Designing a minibinder against a DUF721 domain-containing protein

How does a small helical protein hold on to a surface that is greasy in the middle and charged around the rim? That is the problem posed by this site on a DUF721 domain-containing protein from the Bacteroidota/Chlorobiota group. Its helices present leucine, isoleucine, valine, phenylalanine and tyrosine side chains, which favor oily partners. Lysines, an aspartate and polar side chains lie close by, and the edge of a strand offers backbone hydrogen-bonding groups. A binder has to satisfy both kinds of surface at once.

The structures here are computed models, and "better" or "poorer" reflects predicted interface quality, not a measured affinity; whether any of these designs binds is unknown.

Target sequence: MRRTNTEPLKDVIQRFLKIYGGDRKIKEIKLQNSWANVVGNNVDRQTEFIKISKSTFYVKLNSSVVKHELSMMKSKIIKRLNEEVGETLINEIVFL
Starting binder sequence, 82 residues: SEEEEEEELERYKLGVAYLLNAIVNADSPEELRRIAELLGLDPEKVRAKAKENARNPPELLQKIENAETEEELDRVARAIFQ

The predicted pose of the binder on its target:
């Protein structure tokens, strides 16, 4: 029997976070949200999506010029992103 | 307390951001439907919103981060998922 959802959206979302959220996943979200701070707003606006799988940060950029420039700075970007969450969460960036 | 309210707002922000990422990055329509059904959300509406939201995820994440009150964040979340 299907239930209709009469709960406030906040409570639904908090239950989702409790079921699916672990320390690792929360830190991944925080790391992803730090992207704009690390690369700047101009680069952030060129970002189509971000995905973390295991310890690899996948990012799709809409500009091949920006993608090329960032690829030369991978180590610096990785270090800065990990610093935002206070631990080494990722060890590789893949530009899609 | 004021500390408890701030902590609750931050947890709500994390939940909204996490759900947004899960829906936008779902591996299949079936996974998306399963997530929506688990949460009691309308699967077809969530699927339509996931496609729309995939166009500008950084802008949506910024709106989530910049919300200063639960009421503001609730409006942002409804726009994203409903």
């Amino acid at each position: 029997m299907r239930r209709t959802n009469t709960e406030p959206l906040k409570d639904v979302i908090q239950r989702f976070l409790k079921i699916y959220g672990g320390d690792r996943k929360i830190k991944e979200i925080k790391l992803q949200n730090s992207w704009a701070n690390v690369v700047g707003n101009n680069v952030d606006r060129q970002t189509e999506f971000i995905k973390i799988s295991k310890s690899t940060f996948y990012v799709k950029l809409n500009s091949s010029v920006v993608k090329h420039e960032l690829s030369m700075m991978k180590s610096k970007i990785i270090k800065r992103l990990n610093e935002e969450v206070g631990e080494t969460l990722i060890n590789e960036i893949v530009f899609l | 307390s004021e500390e408890e309210e701030e902590e609750e707002l931050e947890r709500y922000k994390l939940g909204v951001a996490y759900l947004l990422n899960a829906i936008v990055n779902a591996d299949s329509p079936e996974e998306l439907r399963r997530i929506a059904e688990l949460l009691g959300l309308d699967p077809e509406k969530v699927r339509a919103k996931a496609k729309e939201n995939a166009r500008n995820p950084p802008e949506l994440l910024q709106k989530i981060e910049n919300a200063e009150t639960e009421e503001e964040l609730d409006r942002v979340a409804r726009a994203i998922f409903q």

Where does the starting design, the first baseline, make its contacts? Helix 1 of the binder supplies most of them. Its Tyr18 reaches target residues Phe16, Leu17, Tyr20 and Ile29, while Leu19 meets Ile13 and Phe16. Binder Leu38 and Leu39 on helix 2 cover Tyr20, Val12 and Phe16. Binder Glu8 and Glu70 form salt bridges with target Lys10, and helix 4 lies near the strand edge.

What happens if Leu19, in the middle of helix 1, becomes lysine in L19K? The variant is a poorer predicted binder, so the baseline stays. Leu19 sits against target Ile13 and Phe16, whereas Lys19 has no dependable modelled position. A likely reason is that a charged side chain suits this oily patch badly.

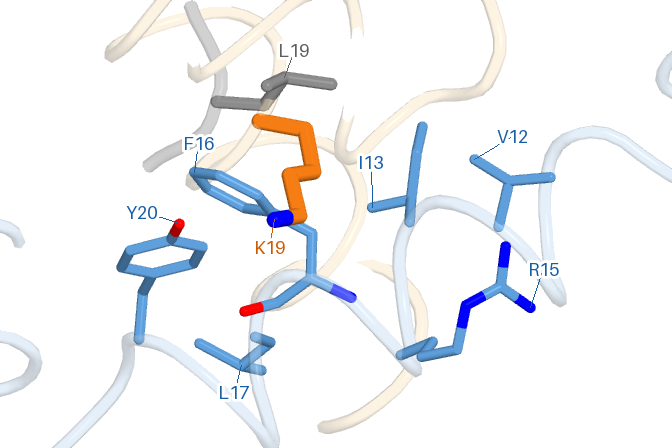
Close-up of L19K beside target residues Val12, Ile13, Phe16 and Tyr20, with the old side chain gray, the new one orange and the target's residues blue. The close-ups each come from a single predicted structure, whose polar contacts are dashed; only those that persist from model to model count as bonds in the text.

Can arginine replace Tyr12 on helix 1 while glutamine replaces Leu61 on helix 4, as Y12R/L61Q? This pair is also a poorer predicted binder, and the baseline is unchanged. Tyr12 rests on target Lys10 and Ile13; Leu61 only grazes Asn33. Neither new side chain is placed reliably. Arginine brings positive charge close to Lys10, which may hurt, but the pair does not separate the two effects.

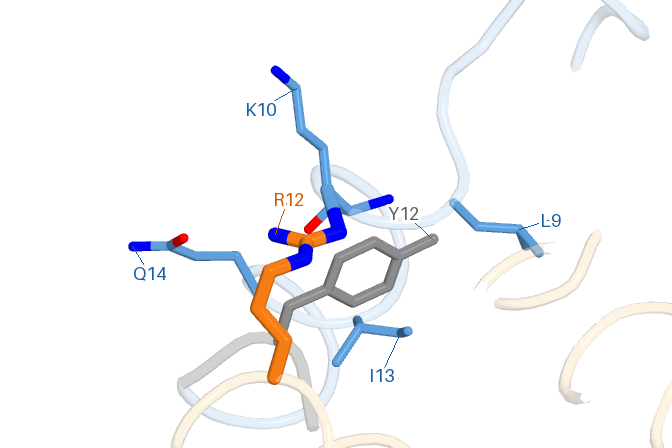
Close-up of Y12R near target residues Leu9, Lys10, Ile13 and Gln14.

What does histidine do in place of Pro58, on helix 4 by the strand edge, in P58H? It makes a far better predicted binder, and the variant becomes the baseline. Pro58 touches only target Thr47. His58 keeps that contact and adds a hydrogen bond to target Asp44. Since this is a single replacement, the gain belongs to it, and the likely reason is a polar partner for an acidic side chain.

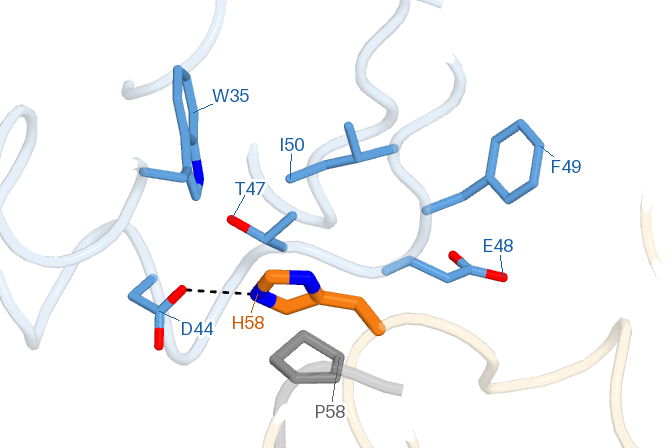
Close-up of P58H with target residues Asp44, Thr47, Glu48 and Phe49.

Would leucine serve at position 12 if Asn21, also on helix 1, became glutamate, as Y12L/N21E? The result is a poorer predicted binder, and the P58H design remains the baseline. Leu12 still meets target Lys10 and Ile13, and Glu21 exchanges a hydrogen bond to Gln32 for a salt bridge with Lys25. Elsewhere, though, binder Glu70 loses its salt bridge with Lys10, and Phe81 loses Ile13. Those losses may outweigh the new bridge; which replacement causes them is unclear.

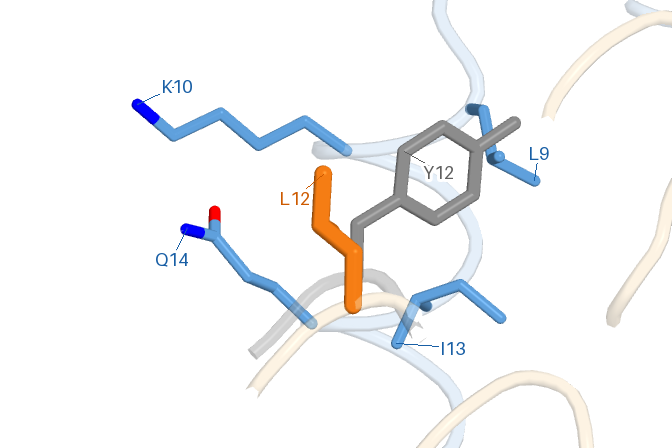
Close-up of Y12L near target residues Lys10, Ile13 and Gln14.

How does the interface respond to proline at Glu65 on helix 4 and leucine at Phe81 on helix 5, as E65P/F81L? This is a far poorer predicted binder, and it is set aside. Glu65 gives up a hydrogen bond to target Asn33 and keeps only contact through Pro65. Leu81 no longer reaches Ile13 and merely brushes Leu9. Proline commonly disturbs helices, which may contribute, but the damage cannot be assigned to either replacement.

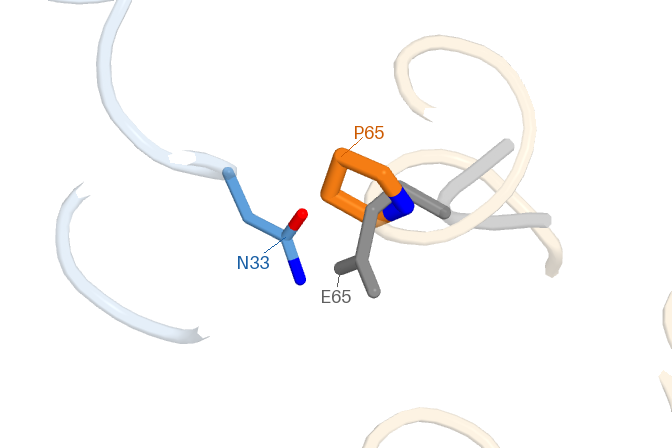
Close-up of E65P beside target residue Asn33.

What if leucine at position 12 is paired with aspartate at Tyr18, as Y12L/Y18D? The variant is a far poorer predicted binder, and the baseline holds. Tyr18 fills a pocket lined by target Phe16, Leu17, Tyr20 and Ile29, and its side chain hydrogen-bonds to the backbone of Tyr20. Neither Asp18 nor Leu12 has a trustworthy modelled position. A small, charged residue is probably a bad match for that pocket, though two positions changed together.

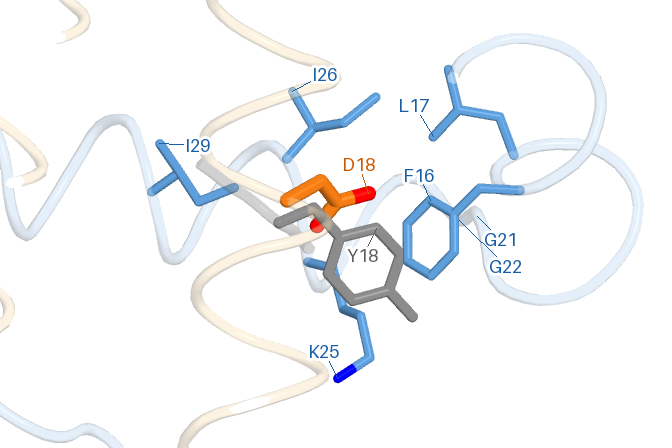
Close-up of Y18D near target residues Phe16, Leu17, Lys25 and Ile29.

Is there room for tryptophan at Leu39 on helix 2, with glutamate at Gln62 on helix 4, as L39W/Q62E? The pair is a far poorer predicted binder and is not kept. Leu39 fits against target Val12 and Phe16, while Gln62 only skims Asp44. The model places neither new side chain with confidence. Tryptophan may simply be too large here, but this pair alone cannot show it.

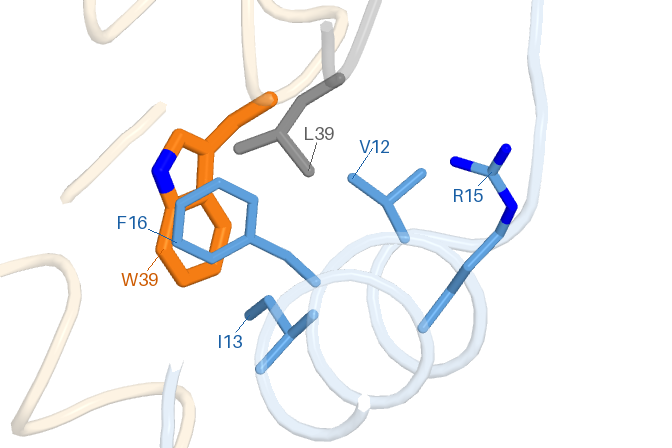
Close-up of L39W with target residues Val12, Ile13, Arg15 and Phe16.

Does methionine at Leu38 on helix 2, joined by histidine at Pro57 on helix 4, change the picture, as L38M/P57H? The variant is about as good a predicted binder as the baseline, which therefore stays. Met38 keeps Leu38's contact with target Tyr20. His57 retains Phe49 and adds Ile50, along with hydrogen bonds to the strand's backbone. Why these extra contacts bring no predicted gain is not evident from the model.

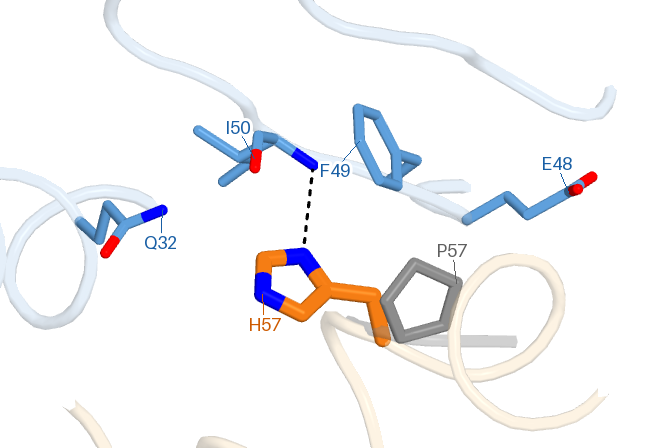
Close-up of P57H near target residues Gln32, Glu48, Phe49 and Ile50.

What follows from trimming Val16 on helix 1 to alanine and enlarging Leu61 on helix 4 to phenylalanine, as V16A/L61F? Together they give a better predicted binder, and this becomes the baseline. Ala16 still rests on target Ile13. Phe61 lightly touches Asn33 as well as Gln32, yet hydrogen bonds from binder Asn21 and Glu65 disappear. The contacts do not clearly account for the gain, and credit cannot be divided between the two.

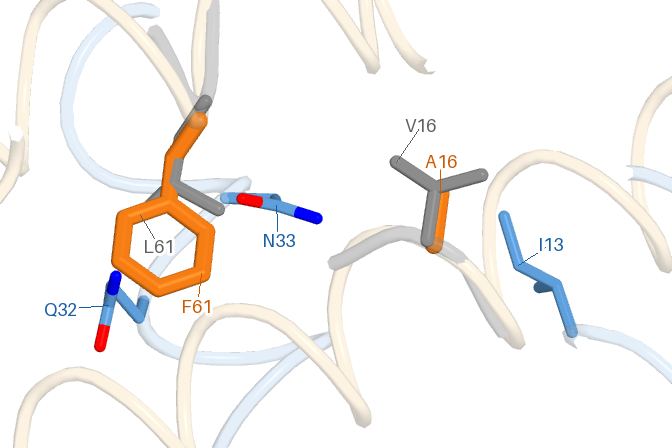
Close-up of V16A/L61F with target residues Ile13, Gln32 and Asn33.

Can helix 1 carry arginine at Gly15 while Gln62 becomes isoleucine, as G15R/Q62I? This is a far poorer predicted binder, so the baseline is retained. Gly15 barely meets target Ile13 and Leu17; Arg15 presses on Gln14 and Leu17. Meanwhile binder Glu8 loses Lys10, and Tyr12 loses Ile13. Arginine's bulk may push the helix out of place, although Ile62 is also present.

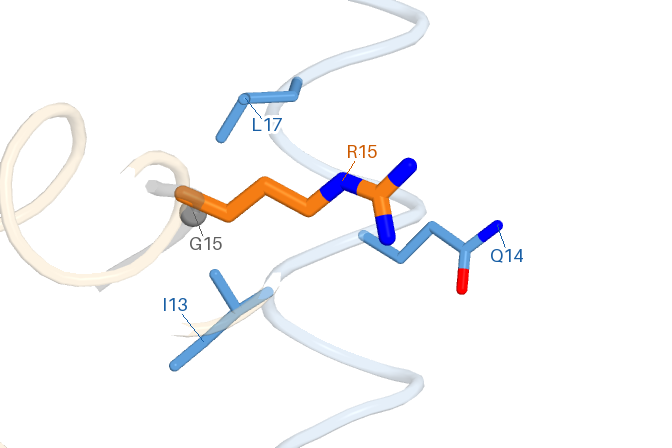
Close-up of G15R beside target residues Ile13, Gln14 and Leu17.

Might glutamate at Tyr12 make use of nearby Lys10, with phenylalanine at Arg78 on helix 5, as Y12E/R78F? The answer is a far poorer predicted binder, and nothing is carried forward. Glu12 has only weak contact with target Lys10, Ile13 and Gln14, and no salt bridge appears. Phe78 touches Leu9 no more firmly than Arg78 does. Losing the broad ring of Tyr12 is a plausible cause, but not an isolated one.

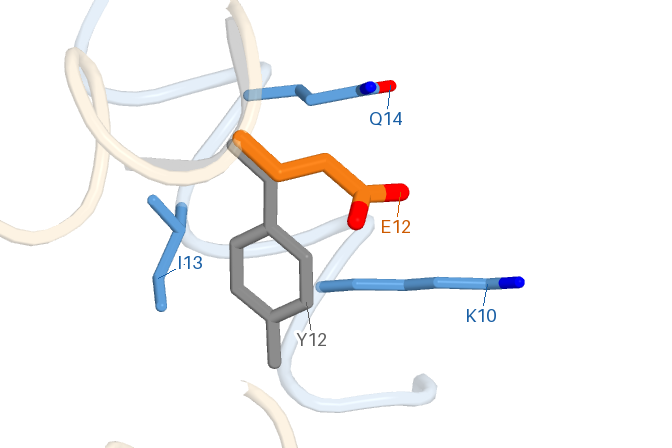
Close-up of Y12E near target residues Lys10, Ile13 and Gln14.

What if phenylalanine takes over from both Tyr18 and Leu38, as Y18F/L38F? The variant is a better predicted binder and becomes the baseline. Phe18 loses the hydrogen bonds that Tyr18 makes to the target's backbone, but keeps its contacts with Phe16, Leu17, Tyr20 and Ile29. Phe38 touches Ile19 as well as Tyr20. The larger oily surface at position 38 may help, though the pair shares the credit.

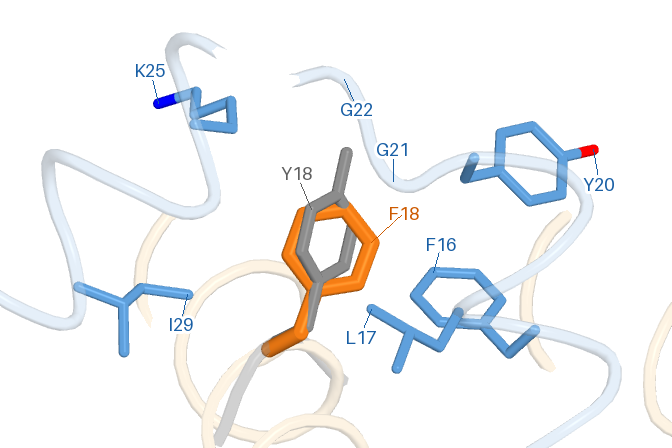
Close-up of Y18F in the pocket formed by target residues Phe16, Leu17, Tyr20 and Ile29.

How do serine at Pro57 and methionine at Glu65, both on helix 4, fare as P57S/E65M? They produce a better predicted binder, which becomes the baseline. Ser57 trades contact with target Phe49 for a backbone-to-backbone hydrogen bond with Glu48. Met65 lies firmly against Ile29 and Asn33, where Glu65 only grazes Asn33. The added oily contact is a reasonable explanation, but the two effects are not separated.

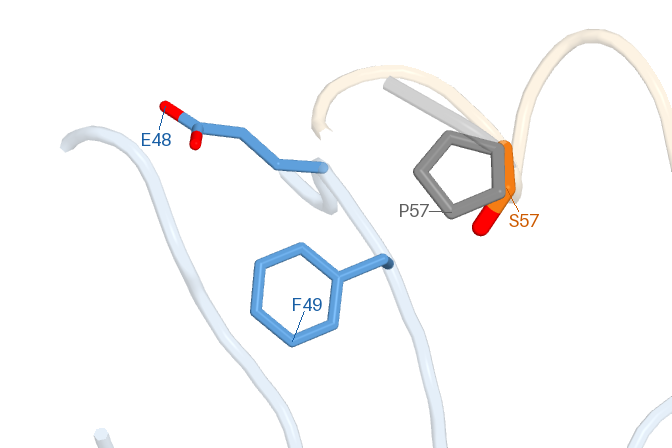
Close-up of P57S with target residues Glu48 and Phe49.

Does the shape of the side chain at Leu14 on helix 1 matter, if isoleucine replaces it and glutamate replaces Arg34 on helix 2, as L14I/R34E? The variant is level with the baseline, which stays. Ile14 keeps target Ile26 and swaps Ile29 for Leu17, one oily contact for another. Position 34 has no lasting contact with the target in either form.

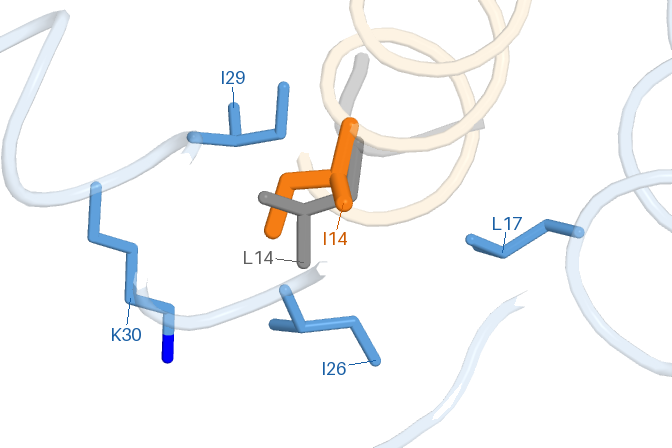
Close-up of L14I near target residues Leu17, Ile26 and Ile29.

And if the same isoleucine comes with glutamate at Pro29 on helix 2, as L14I/P29E? Again the predicted binder is neither clearly better nor clearly poorer, and the baseline remains. Ile14 makes the same exchange of target Ile29 for Leu17, and residue 29 of the binder stays clear of the target. Leucine and isoleucine appear interchangeable here.

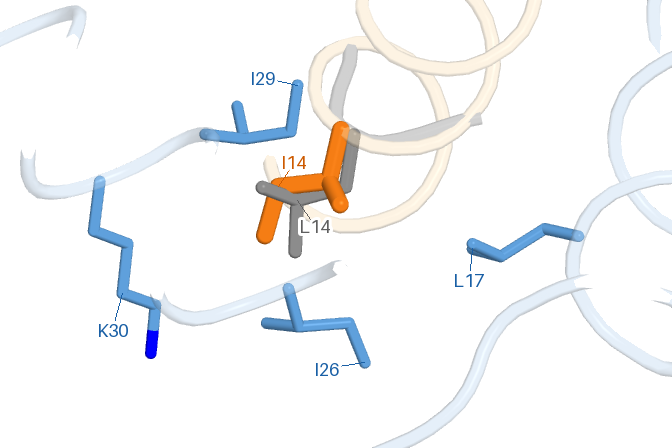
Close-up of L14I in the second pairing, beside target residues Leu17, Ile26 and Ile29.

What do two isoleucines bring, one at Asn56 in a loop and one at Val76 on helix 5, as N56I/V76I? The variant matches the baseline as a predicted binder, so it is not adopted. Ile56 grazes target Glu48 just as Asn56 does, and position 76 has no settled contact before or after. Little changes at the interface, in keeping with the outcome.

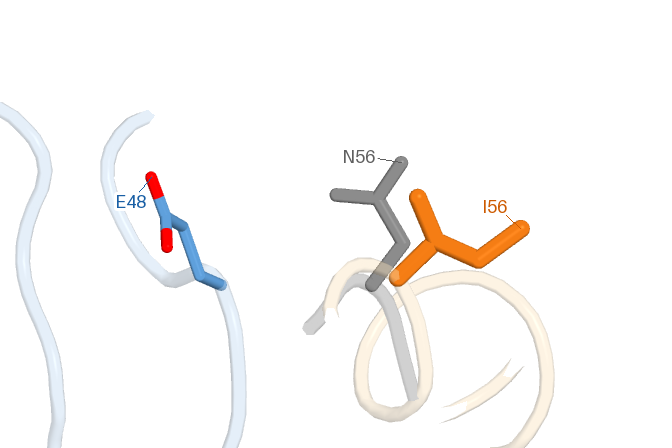
Close-up of N56I beside target residue Glu48.

What becomes of the binder when Met65 shrinks to alanine and Phe81 turns into glutamine, as M65A/F81Q? It is a poorer predicted binder, and the baseline stands. Ala65 no longer reaches target Ile29 or Asn33, and Gln81 swaps firm contact with Ile13 for a light touch on Arg3 and Leu9. Loss of oily surface at both places is the likely reason, with the shares unknown.

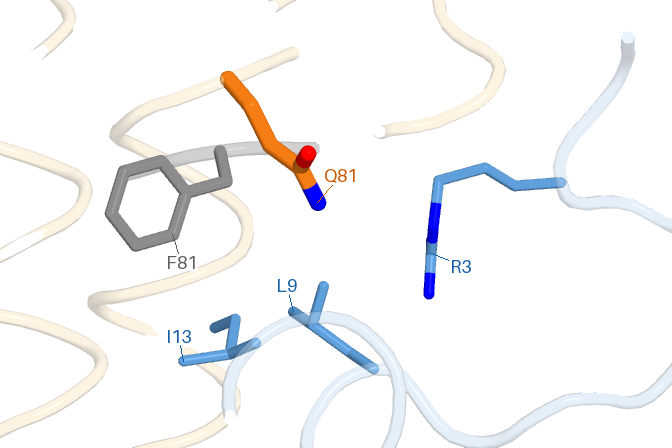
Close-up of F81Q near target residues Arg3, Leu9 and Ile13.

Does it matter whether Gln62 on helix 4 is neutral, when Q62E is tried alone? The variant is about equal to the baseline as a predicted binder, and the baseline is kept. Gln62 hydrogen-bonds to target Asp44; Glu62 places a second negative charge near it. That should be unfavorable, yet no clear penalty appears, and the contacts do not say why.

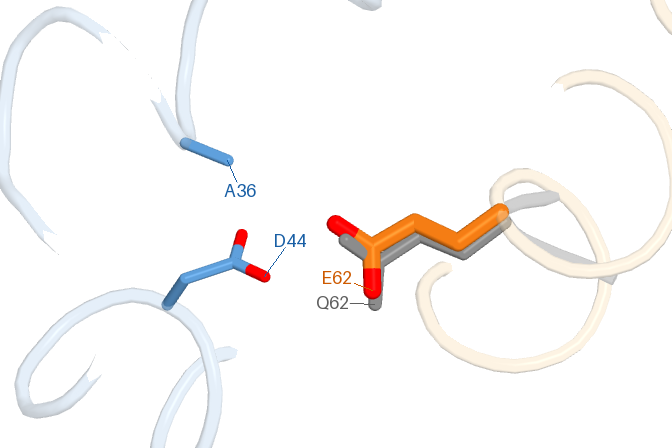
Close-up of Q62E with target residues Ala36 and Asp44.

Can glutamate return at Met65 if leucine replaces Ala77 on helix 5, as M65E/A77L? This is a poorer predicted binder, and the baseline is unchanged. Glu65 only brushes target Asn33 and loses Ile29, while Leu77 gains firmer contact with Leu9. The lost oily contact at position 65 probably costs more than the new one returns, though the pair leaves some doubt.

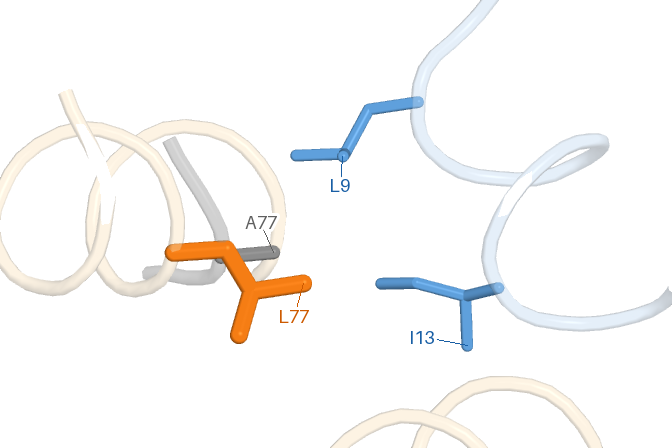
Close-up of A77L near target residues Leu9 and Ile13.

Which design stands at the end? It is the one carrying P58H, V16A/L61F, Y18F/L38F and P57S/E65M, and it is a far better predicted binder than the starting design.

Final binder sequence: SEEEEEEELERYKLGAAFLLNAIVNADSPEELRRIAEFLGLDPEKVRAKAKENARNSHELFQKIMNAETEEELDRVARAIFQ

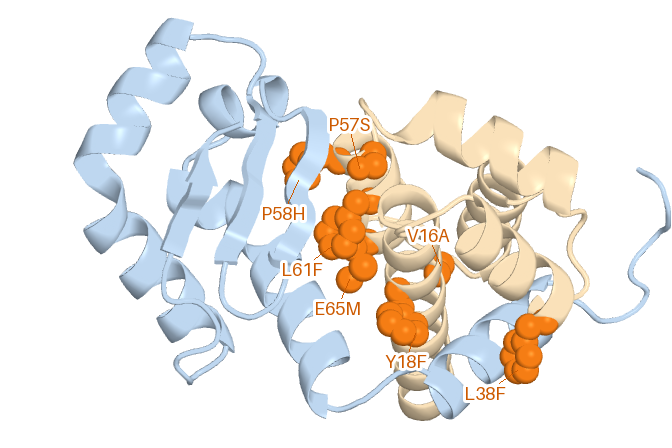
The whole final complex, with the target pale blue, the binder pale orange, and the side chains that differ from the start shown as orange spheres.

What, then, does this target want from a binder? The predictions favor an oily core on helices 1 and 2. Position 18 suits a large aromatic that fills the pocket around target Phe16, Tyr20 and Ile29, and position 19 favors leucine over lysine. Leucine at 39 and phenylalanine at 38 extend that surface, though the evidence at both comes from paired replacements. Tyrosine remains the best choice seen at 12, where leucine, arginine and glutamate all appear in poorer pairs. Position 14 accepts leucine or isoleucine.

On helix 4, histidine at 58 has the clearest support: it was tested alone, and it pairs with target Asp44. Methionine at 65 seems to want its contact with target Ile29, since the pairs that replace it with alanine or glutamate are both poorer. Phenylalanine at 61 and serine at 57 belong to favored pairs, but their separate worth is unknown. At 62, glutamine and glutamate perform alike. On helix 5, phenylalanine at 81 looks worth keeping, and glutamates at 8 and 70 answer target Lys10, though neither was varied.

What is best avoided? The predictions speak against charge in the oily groove, and they give reason for caution about added bulk at positions 15 and 39. They also suggest that a new contact is no guarantee of a better binder, especially when others are lost elsewhere.